The starting design is a 64-residue minibinder that lays two of its three helices against a mostly helical surface of its target, a DinB-like domain-containing protein from Paenibacillus. All structures and binding effects described here, however plausible, are computed rather than measured.

Target sequence: MEIELEVIQSMLVKFKSEGKWTLQAISQLSEEDITWSPNQESNSIANLVAHIRGCVHSRIETIFYDIADSRDRDKEFEYGLKMSIEEAYNMTKESFDIIIQYLEHLSFNPNLLLSQPFTNRPLLYSVK

Starting binder sequence: DLKKWLELVKKMVEQHGPNSPPMLDNMKFLFMILIKTDEDDSEEEKEEVREELIELQKEYSPEQ

Modelled complex:
Amino acid sequence: MEIELEVIQSMLVKFKSEGKWTLQAISQLSEEDITWSPNQESNSIANLVAHIRGCVHSRIETIFYDIADSRDRDKEFEYGLKMSIEEAYNMTKESFDIIIQYLEHLSFNPNLLLSQPFTNRPLLYSVK
Amino acid sequence: DLKKWLELVKKMVEQHGPNSPPMLDNMKFLFMILIKTDEDDSEEEKEEVREELIELQKEYSPEQ
């Protein structure tokens, strides 16, 4: 009975469900809906999509998979950030696909949670 | 249920003790992403779990 696997599987189930519903919701929106925010202090759907993609890039792609950091966090929170339906859908799909593949990777080797330096060392430098 | 997930995380962290900070940081990251799209749980429950994760992280990490 491995608690690590139970934690990972719980998250995997939840992310698969949330990803499916989020993509379905995005596909029913207009570009105006995606860009709209009620005021400059509130994030739009475009802001949320870009922010999630940036977080996934920084924490999973860069740290875990050793992909060069190309994140522009300031752009993620830009007021009036424009995004087409196709862009929002594709970014969201990429974000969830990466998270799910990461969780699946961990479920096959849960000891990666214990042996991986998440502070400043990519996984690729610590393993073959 | 977020609270059930939190209890599982707490058990995992306690079993690993001083080795738990990397896994706790990973769980906090995944939680923060999840709640941005989660419409099933209340904002109150999300904040409670967030606060518990922060307290847990302080317990297993040095402050300085």

Binder helix 1 covers target Ile3, Val7 and Met11, and its His16 hydrogen-bonds to target Glu4. Helix 2 sets Phe29, Leu30, Ile33 and Leu34 against a largely hydrophobic patch that includes target Met11, Phe15, Cys55 and Ile60. Beside these, binder Asp25 forms a salt bridge with target Arg59, and binder Asn26 hydrogen-bonds to target Tyr102. The following loop brings binder Asp38 and Asp40 near the like charge of target Glu18.

Lys28Tyr, in helix 2, is predicted to bind better than the starting design. The lysine has no lasting contact with the target, whereas the tyrosine rests on target Leu124, and binder Pro22 also gains contact with target Leu114. An aromatic ring probably covers this nonpolar surface better than a flexible, charged chain can. The edit is carried forward.

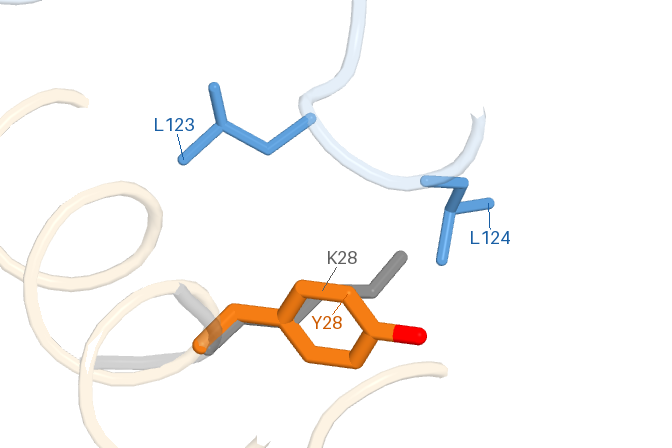
Lys28Tyr beside target Leu123 and Leu124, with the old side chain in gray, the new one in orange and target residues in blue. These views use one predicted model apiece and draw its polar contacts as dashes; the text counts only contacts that most of the models share.

Asp38Ser, in the loop after helix 2, is predicted to be deleterious. In the best design so far, the aspartate lies near target Glu18 but also forms a salt bridge with target Lys14. Serine loses that bridge and only grazes the glutamate, suggesting that the attraction is worth more than relief from the repulsion. Aspartate stays.

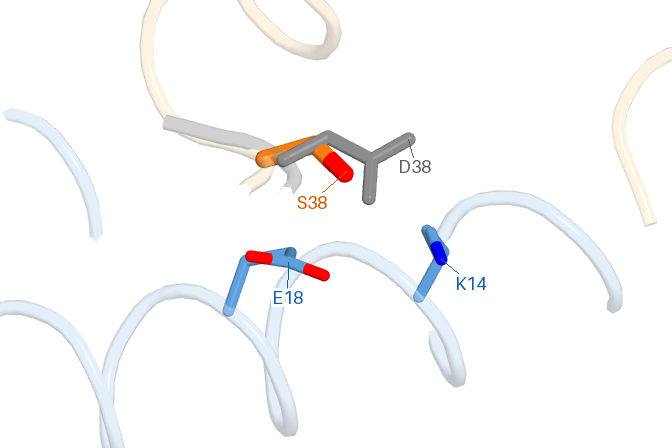
Asp38Ser with target Lys14 and Glu18.

With Leu30Met, in the middle of helix 2, the modelled interaction gets weaker. Methionine keeps the leucine's contacts with target Met11 and Phe15 and reaches further, to target Tyr102 and Leu103, so lost contact does not explain the result. The branched, less flexible leucine may simply fit at lower cost, and it is retained.

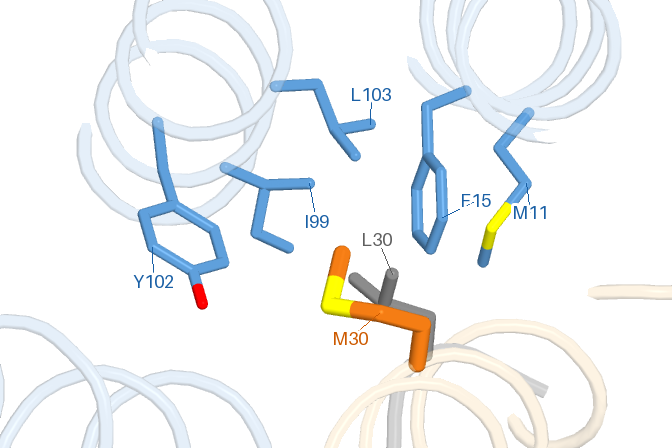
Leu30Met among target Met11, Phe15, Ile99, Tyr102 and Leu103.

The loop edit Glu39Asp is predicted to be neutral. The glutamate only brushes target Glu18, and the shorter aspartate keeps the same charge without any persistent contact. Little changes at the interface, and the edit is not adopted.

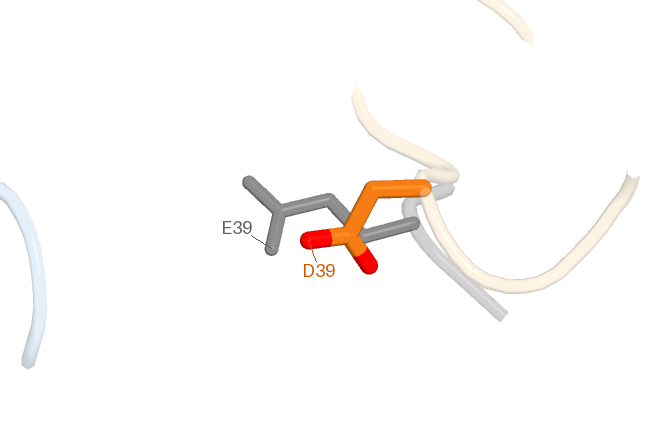
Glu39Asp, with no target residue near enough to be drawn.

Predicted binding is weaker for His16Tyr/Asn26Gln/Lys36Glu/Thr37Val. Binder Tyr16 keeps the hydrogen bond to target Glu4 but loses contact with target Leu114. Binder Gln26 still bonds to target Tyr102 and adds a bond to the backbone of target Arg59, while leaving target Leu113. Binder Glu36 gives up most of the lysine's packing against target Leu48 and Ile52, and binder Val37 touches target Glu18 as well as Phe96. Helix 1 contacts also shift. No single edit can be blamed, and the variant is set aside.

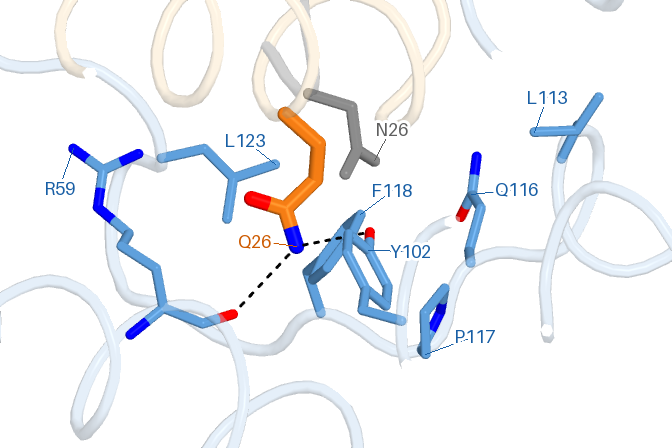
Asn26Gln with its target neighbours, including Arg59, Tyr102, Leu113 and Gln116.

Asp38Asn is predicted to bind worse than the best design so far. The amide turns the repulsion from target Glu18 into a hydrogen bond, but target Lys14 loses its salt bridges to both this position and binder Asp41. Since serine is also unfavorable, the negative charge appears useful here, and aspartate again stays.

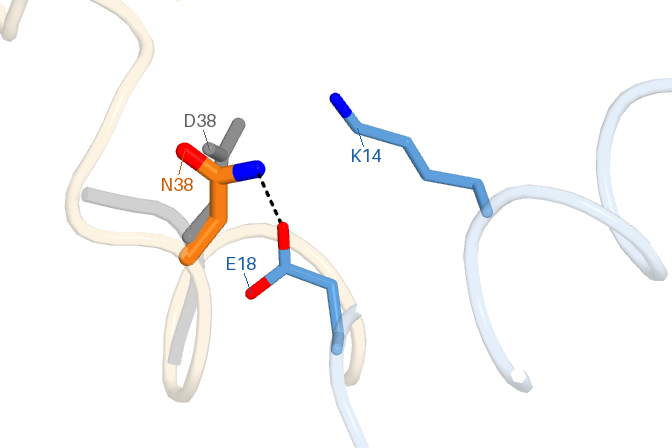
Asp38Asn beside target Lys14 and Glu18.

Lys36Glu/Thr37Val/Asp38Ser/Glu39Pro is predicted to be severely damaging and is dropped. The binder can no longer be placed reliably on the target, so its new contacts are unknown. The edits replace residues that meet target Leu48, Ile52, Phe96 and Lys14, and proline restricts the backbone just beyond helix 2. Any of these changes could contribute.

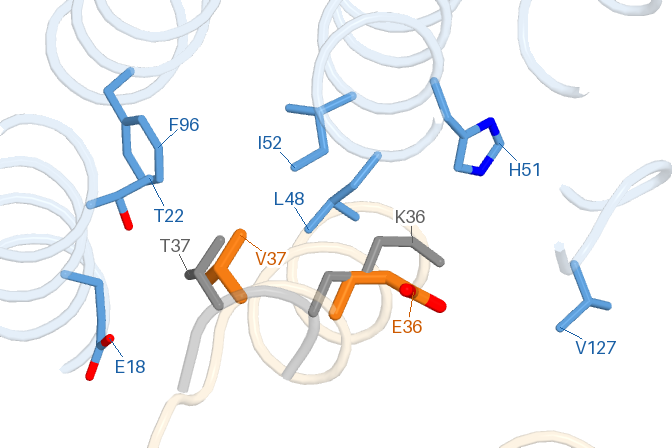
Thr37Val and Lys36Glu with target residues including Glu18, Leu48, Ile52 and Phe96.

Leu8Asn, in helix 1, is predicted to be tolerated, with no clear gain. Leucine lies against target Ile3 and Glu6, while asparagine keeps only the former contact. This partly polar site apparently does not require a hydrophobic side chain, although leucine remains in the design.

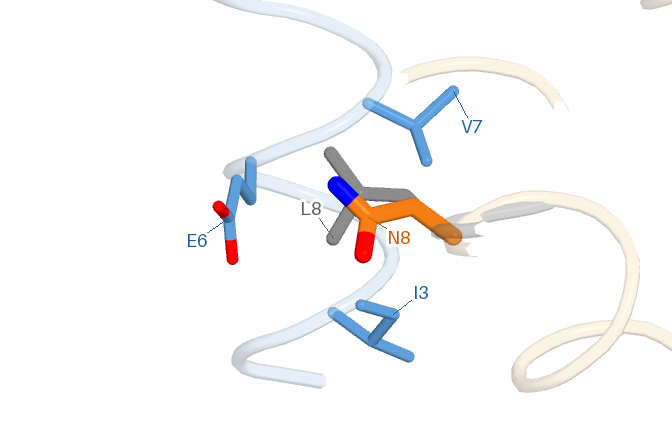
Leu8Asn with target Ile3, Glu6 and Val7.

With Met12Ala/His16Tyr/Asn26Thr/Thr37Val, the modelled interaction gets stronger. Binder Ala12 keeps the methionine's contact with target Ile3 but no longer reaches target Glu4 or Val7, and binder Leu8 now meets that valine. Binder Tyr16 preserves the histidine's contacts and adds a hydrogen bond to the backbone of target Met1. Binder Thr26 trades the bond to target Tyr102 for bonds to target Arg59 and Gln116, while nestling against target Tyr102 and Leu113. Binder Val37 stays on target Phe96 and adds target Glu18, and binder Phe29 and Lys36 both engage target Val127.

The smaller residue at position 12 may let the helices settle differently, but the credit cannot be divided. Indeed, His16Tyr and Thr37Val also appear together in an earlier, unfavorable combination. All four edits are carried forward.

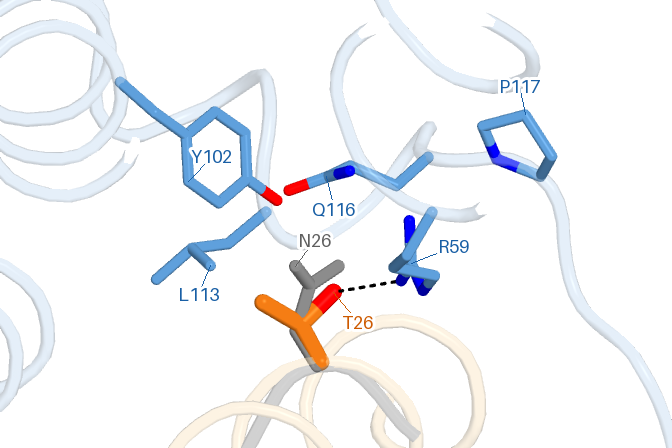
Asn26Thr among target Arg59, Tyr102, Leu113, Gln116 and Pro117.

Leu6Ala, in helix 1, is predicted to be strongly deleterious. The leucine has no stable contact with the target, and the variant yields no trustworthy bound arrangement, so interface contacts offer no explanation. One possibility is that leucine supports the packing of the binder's own helices. It is kept.

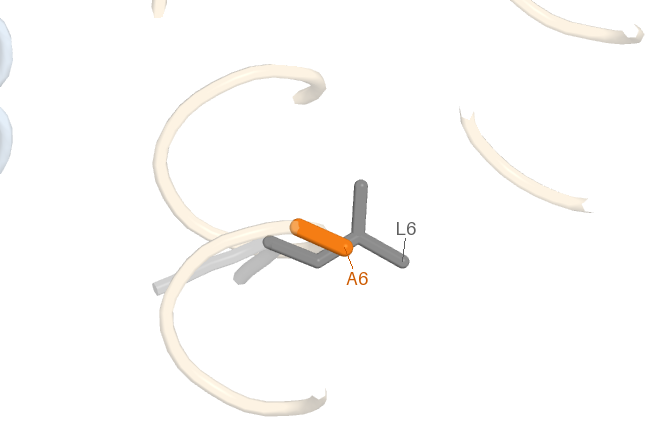
Leu6Ala, with no target residue within drawing distance.

Ala12Met/Pro22Asn/Thr26Gln/Glu39Pro is predicted to bind far worse. Binder Met12 regains target Glu4 and Val7, while binder Asn22 leaves target Leu114 and hydrogen-bonds to the backbone of target Gln116. Binder Gln26 bonds to target Tyr102 in place of Arg59 and Gln116, and binder Pro39 loses the glutamate's contact with target Trp21. Binder Met23 also loses its backbone hydrogen bond and packing with target Leu113. The start of helix 2 may therefore be poorly seated, though the variant isolates no cause. None of the edits is kept.

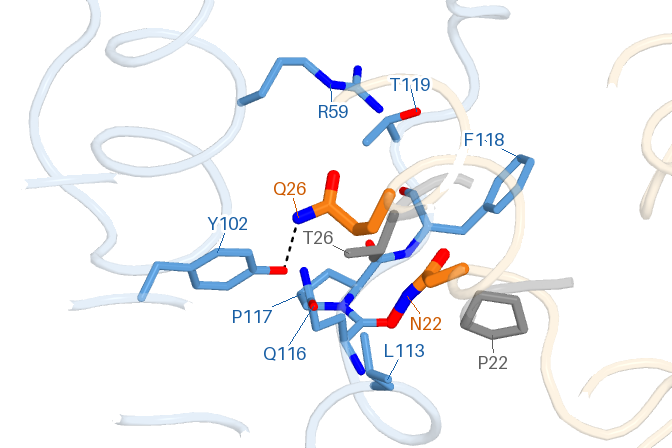
Pro22Asn and Thr26Gln with target residues including Arg59, Tyr102, Leu113, Gln116 and Phe118.

Predicted binding is weaker with Tyr16Trp, in helix 1. Tryptophan lies against target Glu4, Leu113 and Leu114, but makes neither of the tyrosine's hydrogen bonds, to target Glu4 and the backbone of target Met1. Extra nonpolar surface seems a poor substitute for a well-placed polar group, and tyrosine stays.

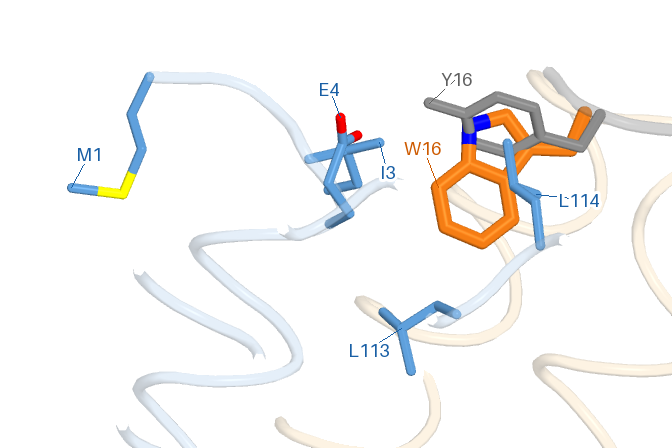
Tyr16Trp with target Met1, Ile3, Glu4, Leu113 and Leu114.

Pro22Tyr/Glu39Asp/Arg50Leu/Gln64Arg is predicted to be damaging. Binder Tyr22 keeps the proline's contacts with target Leu114 and Gln116 and adds target Ser115, whereas binder Asp39 loses target Trp21. In helix 3, binder Leu50 gives up a glancing contact with target Leu124, and the binder's terminal residue has no lasting contact in either form. The hydrogen bond from binder Lys36 to the backbone of target Val127 also disappears. These effects cannot be separated, and the variant is discarded.

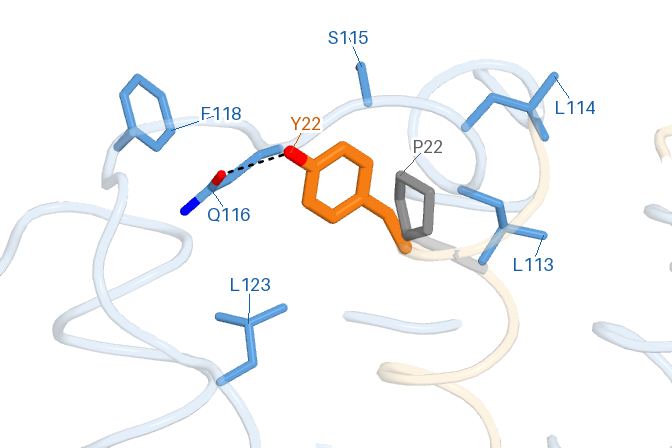
Pro22Tyr near target residues including Leu114, Ser115 and Gln116.

With Leu8Phe, the modelled interaction gets much weaker. The leucine now fits against target Ile3, Glu6 and Val7, while the variant has no dependable placement on the target. Because asparagine is tolerated here in an earlier background, the likely difficulty is the bulk of a rigid ring between closely apposed helices. Leucine is retained.

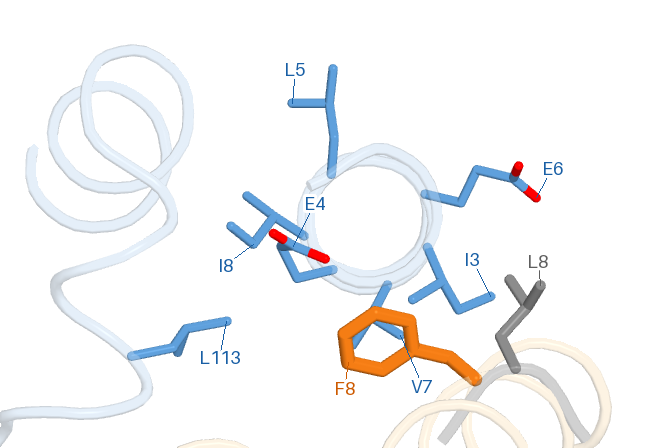
Leu8Phe laid onto the earlier design's pose, with target residues including Ile3, Glu6 and Val7.

Asn19Lys, at the start of helix 2, is predicted to be beneficial. Both side chains only skim target Leu114, and the salt bridge between binder Asp41 and target Lys14 is lost, so the contacts do not account for the gain. A longer-range effect of the added positive charge is conceivable. This variant becomes the best design so far.

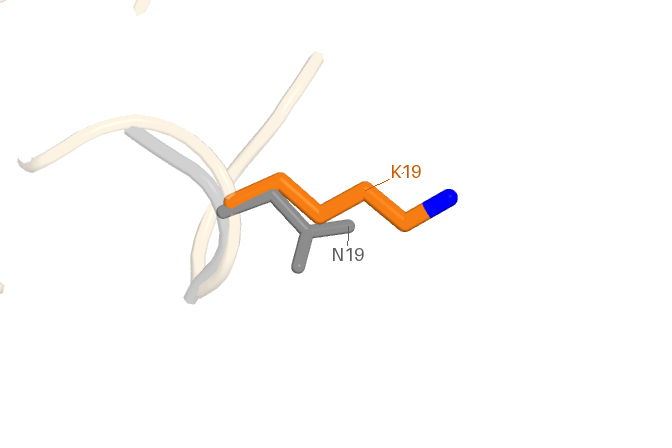
Asn19Lys, with no target residue close enough to show.

Pro62Val, near the binder's C terminus, leaves predicted binding essentially unchanged. Neither residue holds a contact with the target, consistent with a tail that contributes little to the interface. The edit is not carried forward.

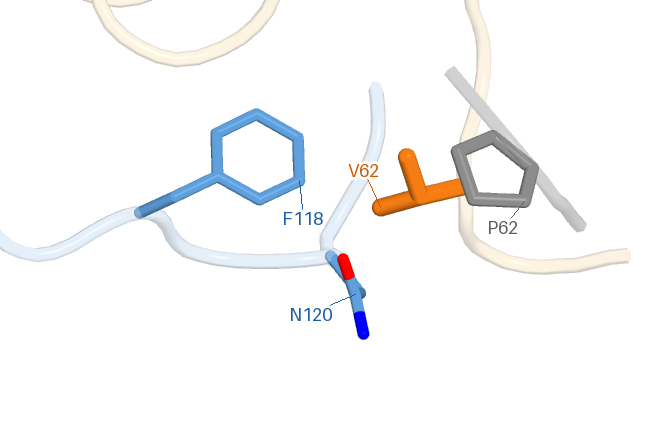
Pro62Val with target Phe118 and Asn120.

Asp41Glu, in the loop after helix 2, is predicted to be neutral. The aspartate by now makes only marginal contact with target Lys14, and the longer glutamate preserves the charge without finding a steady partner. Aspartate remains.

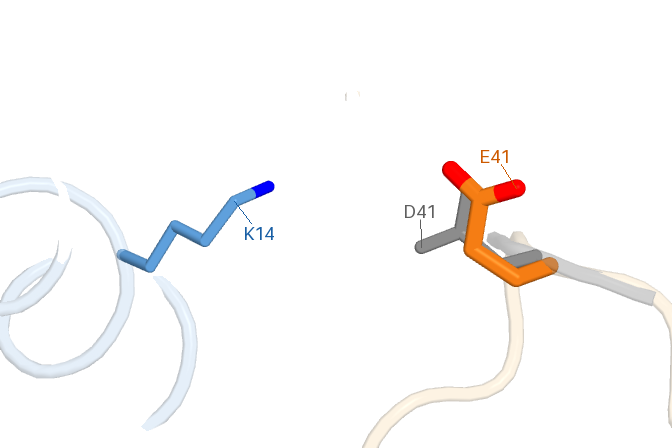
Asp41Glu beside target Lys14.

Pro22Asn on its own is predicted to be highly deleterious. Proline sits against target Leu114, whereas asparagine turns to target Ser115, Gln116 and Pro117 and hydrogen-bonds to the serine's backbone. The earlier variant with tyrosine here also fares worse despite retaining the leucine contact, although it carries other edits. Proline may thus matter for shaping the first turn of helix 2 as well as for its packing, and it is kept.

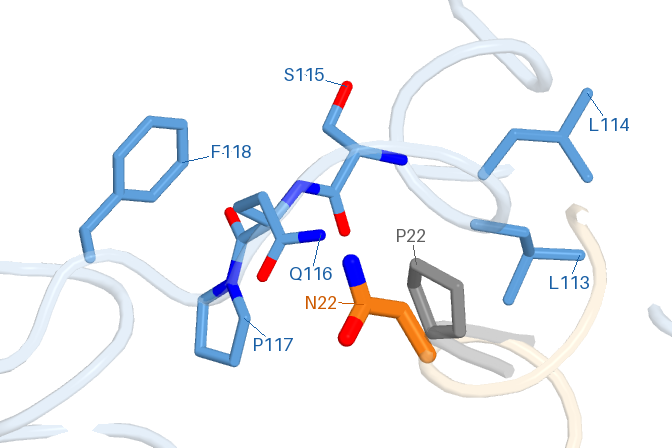
Pro22Asn alongside the target segment from Leu113 to Phe118.

Lys4Glu, in helix 1, is predicted to be advantageous. Neither side chain has a persistent target contact, so the interface gives no direct explanation. Negative charge near the N terminus of a helix generally suits the helix dipole and might steady the binder. The edit is adopted.

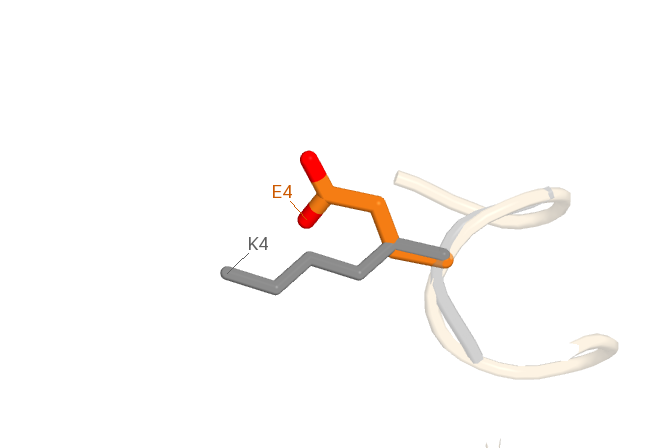
Lys4Glu, with no target residue near enough to appear.

The best design overall carries Lys4Glu/Met12Ala/His16Tyr/Asn19Lys/Asn26Thr/Lys28Tyr/Thr37Val. It is predicted to bind far better than the starting design, and its interface is modelled with confidence.

Final binder sequence: DLKEWLELVKKAVEQYGPKSPPMLDTMYFLFMILIKVDEDDSEEEKEEVREELIELQKEYSPEQ

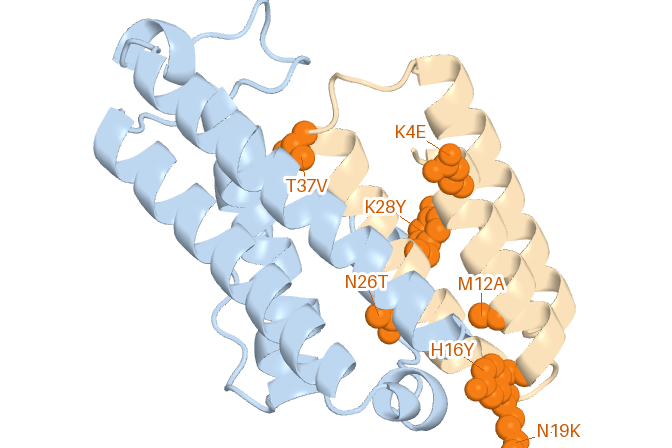
The whole final complex, with the target in pale blue, the binder in pale orange and the side chains that differ from the start as orange spheres.

For this target, the predictions favor a binder with a hydrophobic face on helix 2. Binder Phe29, Leu30, Ile33 and Leu34 cover target Met11, Phe15, Ile52, Cys55 and Ile60, with leucine preferred to methionine at position 30. Binder Tyr28 extends this face to target Leu123 or Leu124, and binder Lys36 and Val37 extend it to target Leu48 and Phe96. Early in the helix, the favored arrangement has binder Pro22 against target Leu114, with binder Asp25 and Thr26 as polar partners for target Arg59. Along helix 1, it has a medium-sized side chain at position 8, alanine at 12 and a tyrosine at 16 that can hydrogen-bond to target Glu4. The gains from binder Ala12, Tyr16, Thr26 and Val37 over the starting residues are supported only as a group.

The predictions disfavor phenylalanine at binder position 8, tryptophan at 16 and replacement of the proline at 22. They also disfavor serine or asparagine in place of binder Asp38, even though its salt bridge to target Lys14 is absent from the final model. Added contacts alone do not ensure stronger predicted binding, and residues with little or no target contact still count: the models favor keeping binder Leu6 and placing glutamate at position 4 and lysine at 19.